Reshaping a nanobody's interface with Spiroplasma HER12_01540

The target was HER12_01540, a UPF0122 protein from Spiroplasma, possibly represented by a single domain. The site was a mostly helical surface mixing tyrosines and leucines with acidic and basic side chains.

Target sequence: MNSLHLEKVEHYYSLFALYHPLLTDKQQKYFREYFLNNLSLQEIAKSLKVSRNAVSDSLQKTMKLLDEYEKKLHLYKKYQARKKIYDKHLDSQFVLKLQEIDKI

Starting nanobody (VHH, 121 residues): QVQLVETGGGLVQPGGSLRLSCTASGYISSTLSSNWVRQAPGKGLEWLSGILDYPGTTYYVDSVKGRFTISRDNAKNTLYLQMNSLQPDDTAVYFCARRAEDDDGSSTYYWGQGTQVTVSS

Predicted complex (target, then binder):
Amino acid sequence: MNSLHLEKVEHYYSLFALYHPLLTDKQQKYFREYFLNNLSLQEIAKSLKVSRNAVSDSLQKTMKLLDEYEKKLHLYKKYQARKKIYDKHLDSQFVLKLQEIDKI
Amino acid sequence: QVQLVETGGGLVQPGGSLRLSCTASGYISSTLSSNWVRQAPGKGLEWLSGILDYPGTTYYVDSVKGRFTISRDNAKNTLYLQMNSLQPDDTAVYFCARRAEDDDGSSTYYWGQGTQVTVSS
Repeated sequence: MNSLHLEKVEHYYSLFALYHPLLTDKQQKYFREYFLNNLSLQEIAKSLKVSRNAVSDSLQKTMKLLDEYEKKLHLYKKYQARKKIYDKHLDSQFVLKLQEIDKI
Repeated sequence: QVQLVETGGGLVQPGGSLRLSCTASGYISSTLSSNWVRQAPGKGLEWLSGILDYPGTTYYVDSVKGRFTISRDNAKNTLYLQMNSLQPDDTAVYFCARRAEDDDGSSTYYWGQGTQVTVSS
């Protein structure tokens, strides 16, 4: 695993954690098999009885959608901004309540 | 200005355990991930494990899965690597690396100076 691949995995997994409800079940499954379970395109294709190109095309579309969602909705950027504030007040019950809300 | 300092390395017999720590001095805004990387003698860098800042997911390279556990304590600004069932092949300098996003959207790695782990009879 090299650093460029790892940065891509980290980026899209963070966005996936926020936006996966907006993806189809198939998009979510291919994403999880590839990025979370570290399966190759060929392994996923064989397991799910689809072509390697179908898996590749689905992953590329999913990554593009995740980038578009973040570009429009900014949920990850907003999370980072809130975290900066929370980190200054870690013992606050008010912050703990806000963090619970963020998990909904 | 930000410094990462690794501790916990040393000499251990095969099958032994060590716990590495990495403490950050100073605040790193916009952390994206925190990682452990090692370099064995005469070899390149090997990325072992990391924690995504969001959503906190951990990942491991296959060679250390089940033996190494990454964790963090955000209140102490400290990253940990619990290493069990150590073998001579685990001998290396171990670095922590924190990937952070700069104001212009690019990312930067902050590196510690490393701690030596030697697994030998």

All structures and effects on binding came from computational predictions, and none was measured. Numbering runs sequentially along each chain, with no antibody scheme, and every substitution was in the binder.

The first trial was Y54V in CDR2. Tyr54 lay against the target's Ala17, Leu18, Tyr76 and Tyr79, with its backbone hydrogen-bonded to Ser14. Judged against the start, the variant's predicted hold was far looser. No reliable pose emerged, but valine was plausibly too small to cover this largely hydrophobic patch.

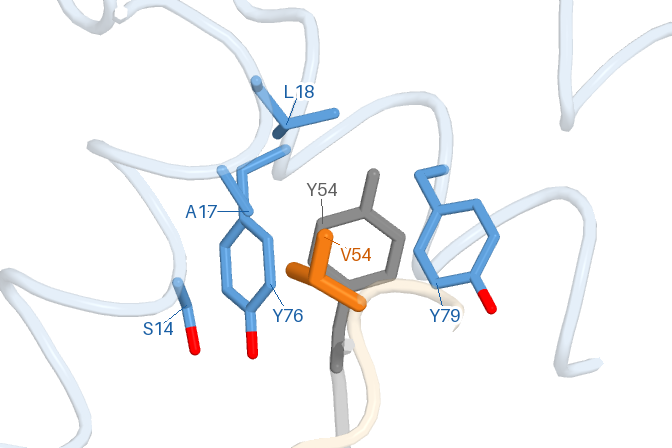
Y54V beside target Ser14, Ala17, Leu18, Tyr76 and Tyr79, with the old side chain gray, the new one orange and target residues blue. In every panel, a dashed line is a polar contact in that particular model; a bond that most other predictions lack is treated as absent in the text.

Next, Y54R was paired with D53A. Asp53 had a salt bridge to the target's Lys83 and a hydrogen bond to its Tyr79. The pair presumably made the binder far inferior, and its placement was uncertain. Alanine cannot form those polar bonds, and arginine brings charge to a greasy patch, so either could have been responsible.

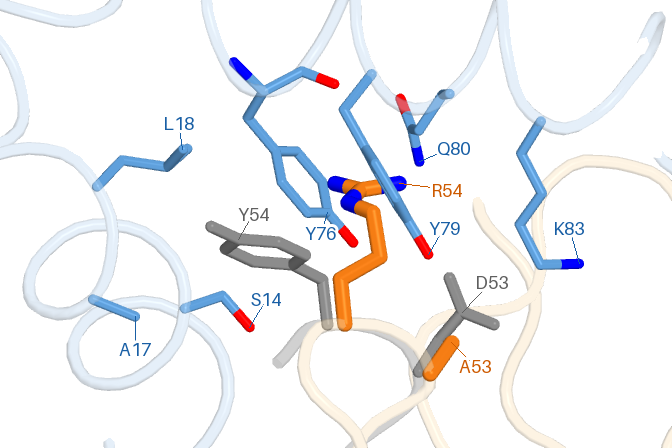
D53A and Y54R laid onto the earlier pose, near target Ala17, Leu18, Tyr79 and Lys83.

The third trial combined S30N with L52F. Ser30 in CDR1 grazed target Gln80, while Leu52 in CDR2 rested on target Glu10 and Tyr13. The change was about neutral for predicted binding and was not kept. Asn30 stayed peripheral, and Phe52 traded Tyr13 for target Val9. New salt bridges elsewhere may have offset lost hydrogen bonds to Glu10.

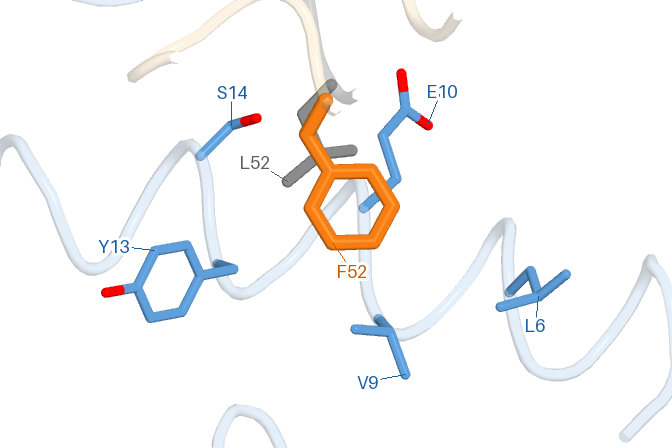
L52F beside target Val9, Glu10 and Tyr13.

Then came S29D with Y59I. Ser29 in CDR1 brushed target Lys84, and Tyr59 in CDR2 covered target Leu6 and Glu10, hydrogen-bonding to the latter. The pair probably impaired binding, according to the prediction. Asp29 gained a salt bridge to Lys84, but Ile59 only skimmed target Val9. Giving up the tyrosine's contacts with so little to replace them may have outweighed that gain.

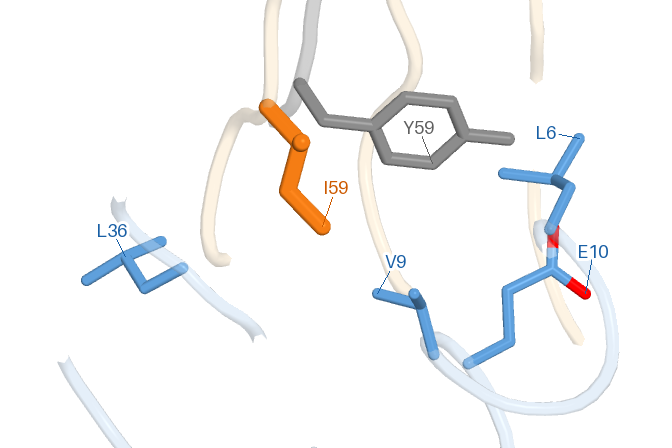
Y59I beside target Leu6, Val9, Glu10 and Leu36.

D53A was tried again, now with T57I, whose original CDR2 threonine leaned on target Tyr13. This was likely a poorer binder than the start. The modelled complex was too uncertain to read, though losing the aspartate's bonds to target Tyr79 and Lys83 was a reasonable suspect.

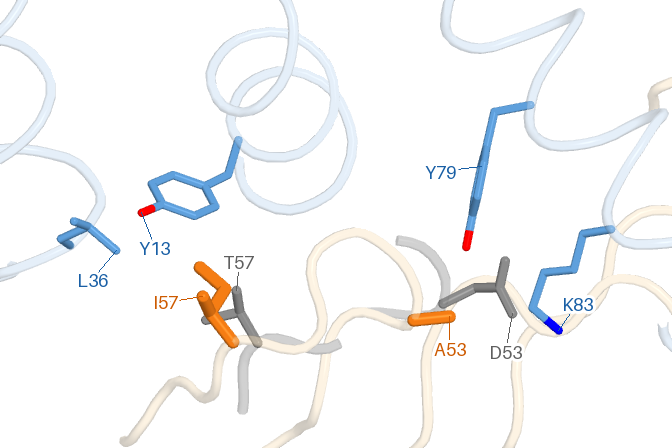
D53A and T57I near target Tyr13, Leu36, Tyr79 and Lys83.

D53P replaced that same salt-bridging aspartate alone. Checked in silico, it looked like a large downgrade, with no dependable pose. Proline removes the charge and also restricts the backbone, so loop shape may have suffered too.

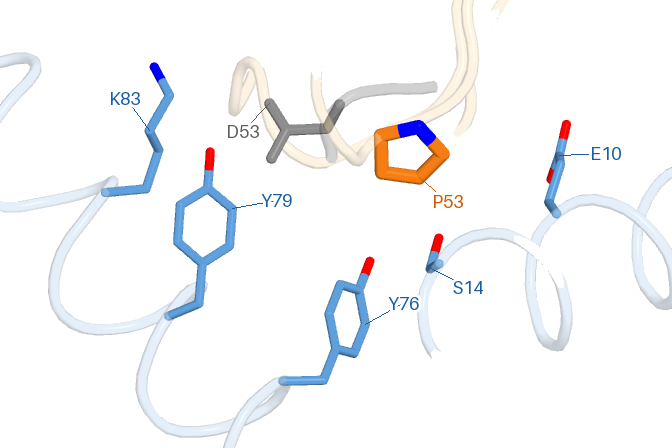
D53P with target Ser14, Tyr76, Tyr79 and Lys83.

S30Q and D53V changed the serine near target Gln80 and the aspartate paired with target Lys83. The computed hold was far looser than the start's. New contacts could not be assigned, but another uncharged replacement faring badly suggested that the carboxylate at position 53 mattered.

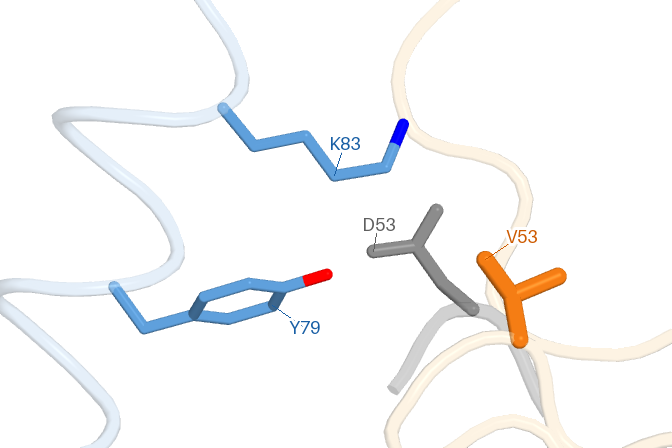
D53V beside target Tyr79 and Lys83.

S30G accompanied Y54R, altering the lightly engaged serine and the tyrosine on the hydrophobic patch. The variant was predicted to be far inferior and had no trustworthy pose. Asp53 was intact this time, which pointed toward arginine suiting the patch poorly, although glycine could also have loosened CDR1.

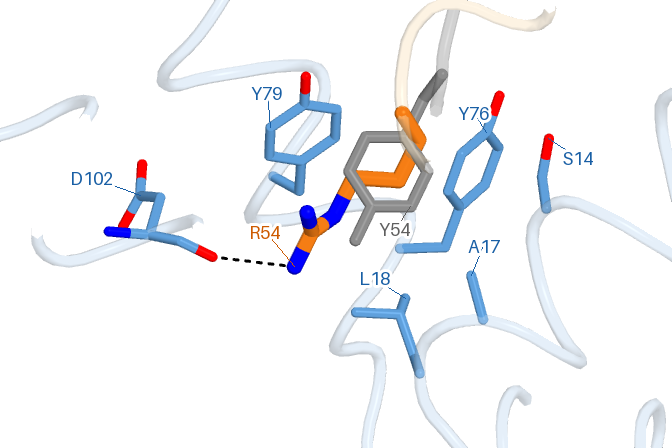
Y54R among target Ser14, Ala17, Leu18, Tyr76 and Tyr79.

S29I and S30K replaced two serines that only brushed target Lys84 and Gln80, respectively. The change badly hurt predicted binding and left the pose unresolved. Such faint original contacts did not explain the loss, though a new lysine near Lys84 might have been repelled.

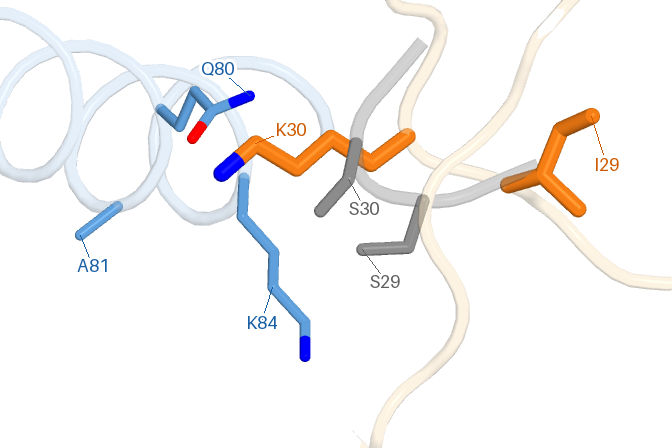
S29I and S30K laid onto the earlier pose, near target Gln80, Ala81 and Lys84.

Still on the starting sequence, T31I in CDR1 was combined with D102L in CDR3. Neither original residue touched the target consistently. The pair probably improved binding, going by the prediction, and became the working design. The backbone of Ile31 hydrogen-bonded to target Gln80, while Leu102 found no lasting partner. The benefit may have come through loop positioning, and neither substitution could be credited alone.

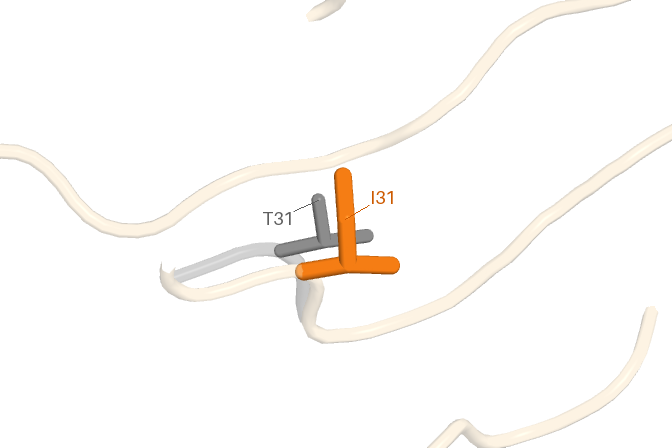
T31I, with no target residue close enough to draw.

Y27D and Y54I followed. In the working design, Tyr27 of CDR1 touched and hydrogen-bonded to target Asp87, and Tyr54 occupied its usual patch. The result was predicted to be a poorer binder. Asp27 disengaged, perhaps repelled by Asp87. Ile54 still reached the patch, but its backbone bond to target Ser14 was gone and the pose shifted, hinting that hydrophobicity alone could not replace the tyrosine's shape.

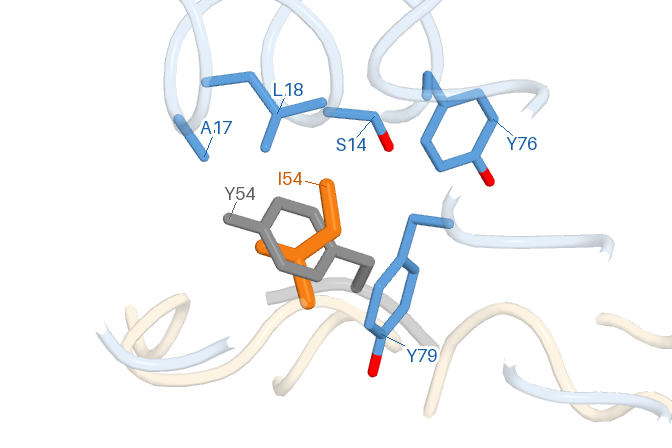
Y54I among target Ser14, Ala17, Leu18, Tyr76 and Tyr79.

S30P changed only the serine grazing target Gln80. In silico, it looked like a downgrade. Pro30 made no stable contact, and the binder's Tyr27 lost target Asp87, although its Glu101 gained a hydrogen bond to Gln80. Proline may have bent CDR1 away from a useful conformation.

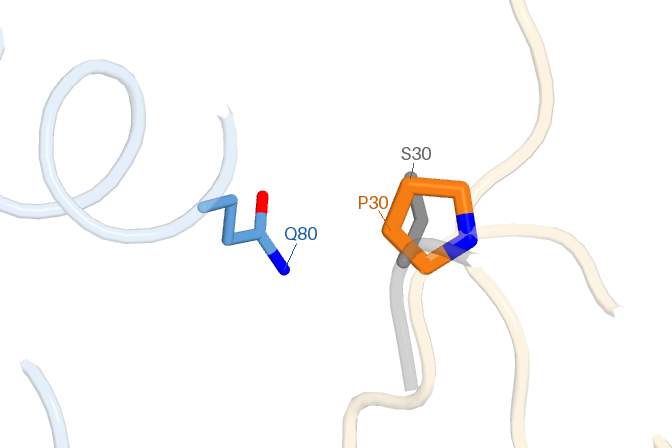
S30P beside target Gln80.

The next trial joined Y59R with G105D. Tyr59 sat on target Leu6 and Glu10, while Gly105 in CDR3 had no regular partner. Against the working design, the predicted hold was firmer, and both substitutions were carried forward. Arg59 lay against target Leu36, and Asp105 formed a salt bridge with target Lys77. The binder's Asn35 and Tyr60 backbone gained hydrogen bonds to target Glu10 and Asn38, respectively. Together these apparently outweighed the contacts lost by binder Tyr27, Leu32 and Tyr59.

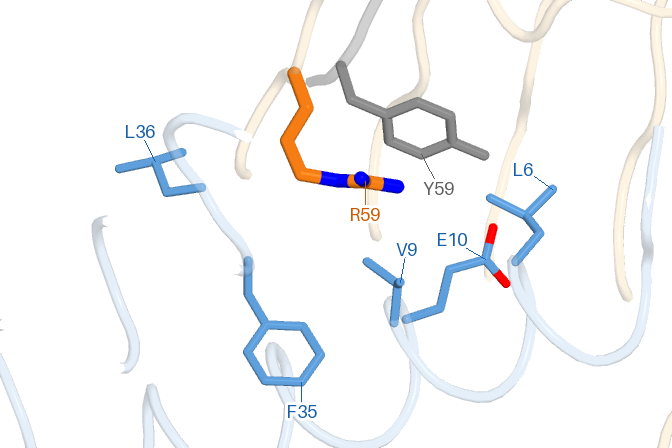
Y59R with target Leu6, Glu10, Phe35 and Leu36.

S33Y enlarged a CDR1 serine that touched and hydrogen-bonded to target Glu10. It presumably made the binder inferior to the working design. Tyr33 stayed against Glu10 but bonded to target Ser14 and Tyr76 instead, and the binder's Tyr54 lost its contacts with both. The new ring seemed to compete with Tyr54 for space.

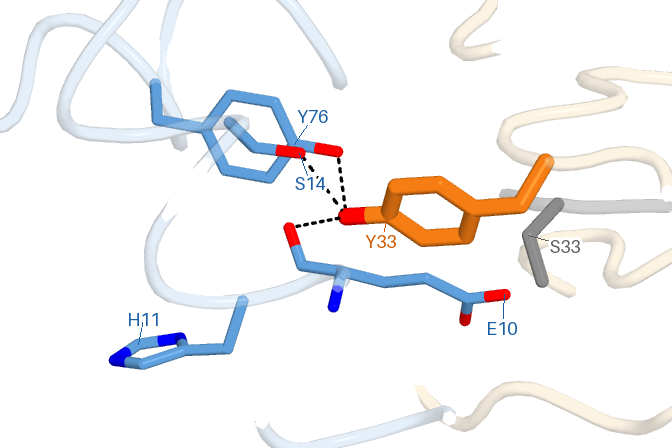
S33Y among target Glu10, His11, Ser14 and Tyr76.

T57V swapped a hydroxyl for a methyl on the residue touching target Tyr13. It was roughly neutral for computed binding and was not adopted. Valine kept that contact, suggesting that shape mattered more than the hydroxyl, though binder Tyr60 lost its backbone bond to target Asn38.

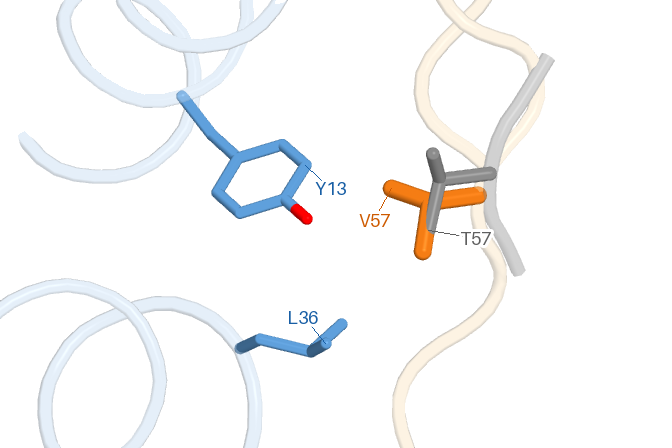
T57V beside target Tyr13 and Leu36.

E101L replaced a CDR3 glutamate that had a salt bridge to target Lys84. It was predicted to improve binding and joined the working design. Leu101 nestled against target Gln80 and Lys84, probably using the nonpolar stretches of their side chains. In CDR1, Ser30 and Leu32 now met target Lys83, and Ser30 hydrogen-bonded to target Asp87, while binder Tyr54 lost touch with target Tyr76. The added contacts appeared to be worth more than the salt bridge.

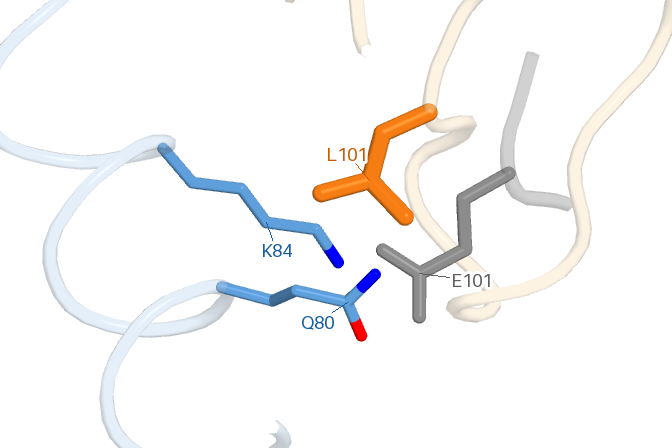
E101L beside target Gln80 and Lys84.

S30E was then combined with L102D. Ser30 engaged target Lys83 and Asp87, and the Leu102 backbone now hydrogen-bonded to target Lys84. This was expected to be a far poorer binder than the working design. Glu30 reached Lys84 but put its negative charge near Asp87, Asp102 lost contact, and binder Leu32 came off Lys83. Repulsion and the lost bonds could both have contributed.

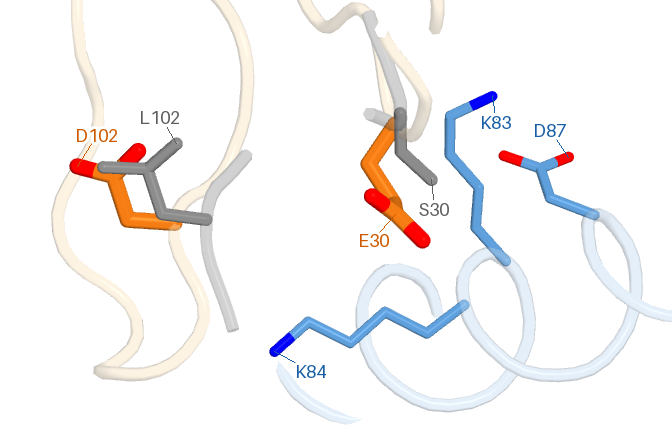
S30E and L102D near target Lys83, Lys84 and Asp87.

The best design overall carried T31I, Y59R, E101L, D102L and G105D. It was predicted to bind far better than the start, with a confidently modelled interface.

Final sequence: QVQLVETGGGLVQPGGSLRLSCTASGYISSILSSNWVRQAPGKGLEWLSGILDYPGTTRYVDSVKGRFTISRDNAKNTLYLQMNSLQPDDTAVYFCARRALLDDDSSTYYWGQGTQVTVSS

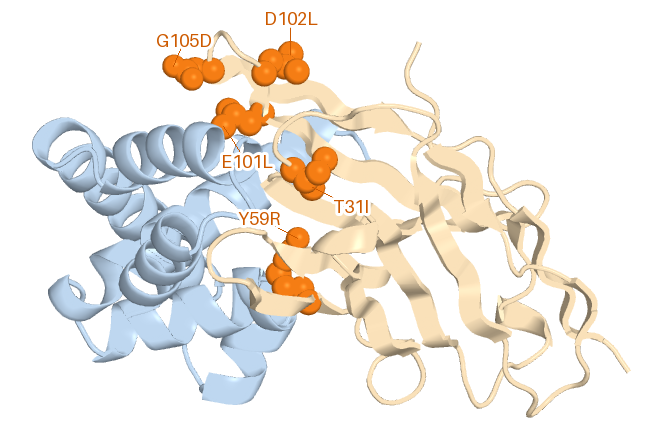
The final complex, with the target pale blue, the binder pale orange and side chains that differ from the start as orange spheres.

For this target, the predictions favored a CDR2 anchor: an aspartate at binder position 53 facing target Tyr79 and Lys83, and a tyrosine at 54 over target Ser14, Ala17, Leu18 and Tyr79. Threonine or valine at 57 served equally against target Tyr13. The target's acidic Glu7 and Glu10 were met by polar and basic binder residues, including a small Ser33, Asn35, Arg99 and Tyr109.

Around target Gln80 and Lys84, the predictions favored leucine at binder position 101. Ile31 with Leu102, and Arg59 with Asp105, were supported only as pairs, with Asp105 ending up bridged to Lys84. They argued against replacing the binder's Asp53 or Tyr54, adding bulk at 33, or putting proline at 30 or 53, and more tentatively against acidic side chains at 27 or 30, near target Asp87.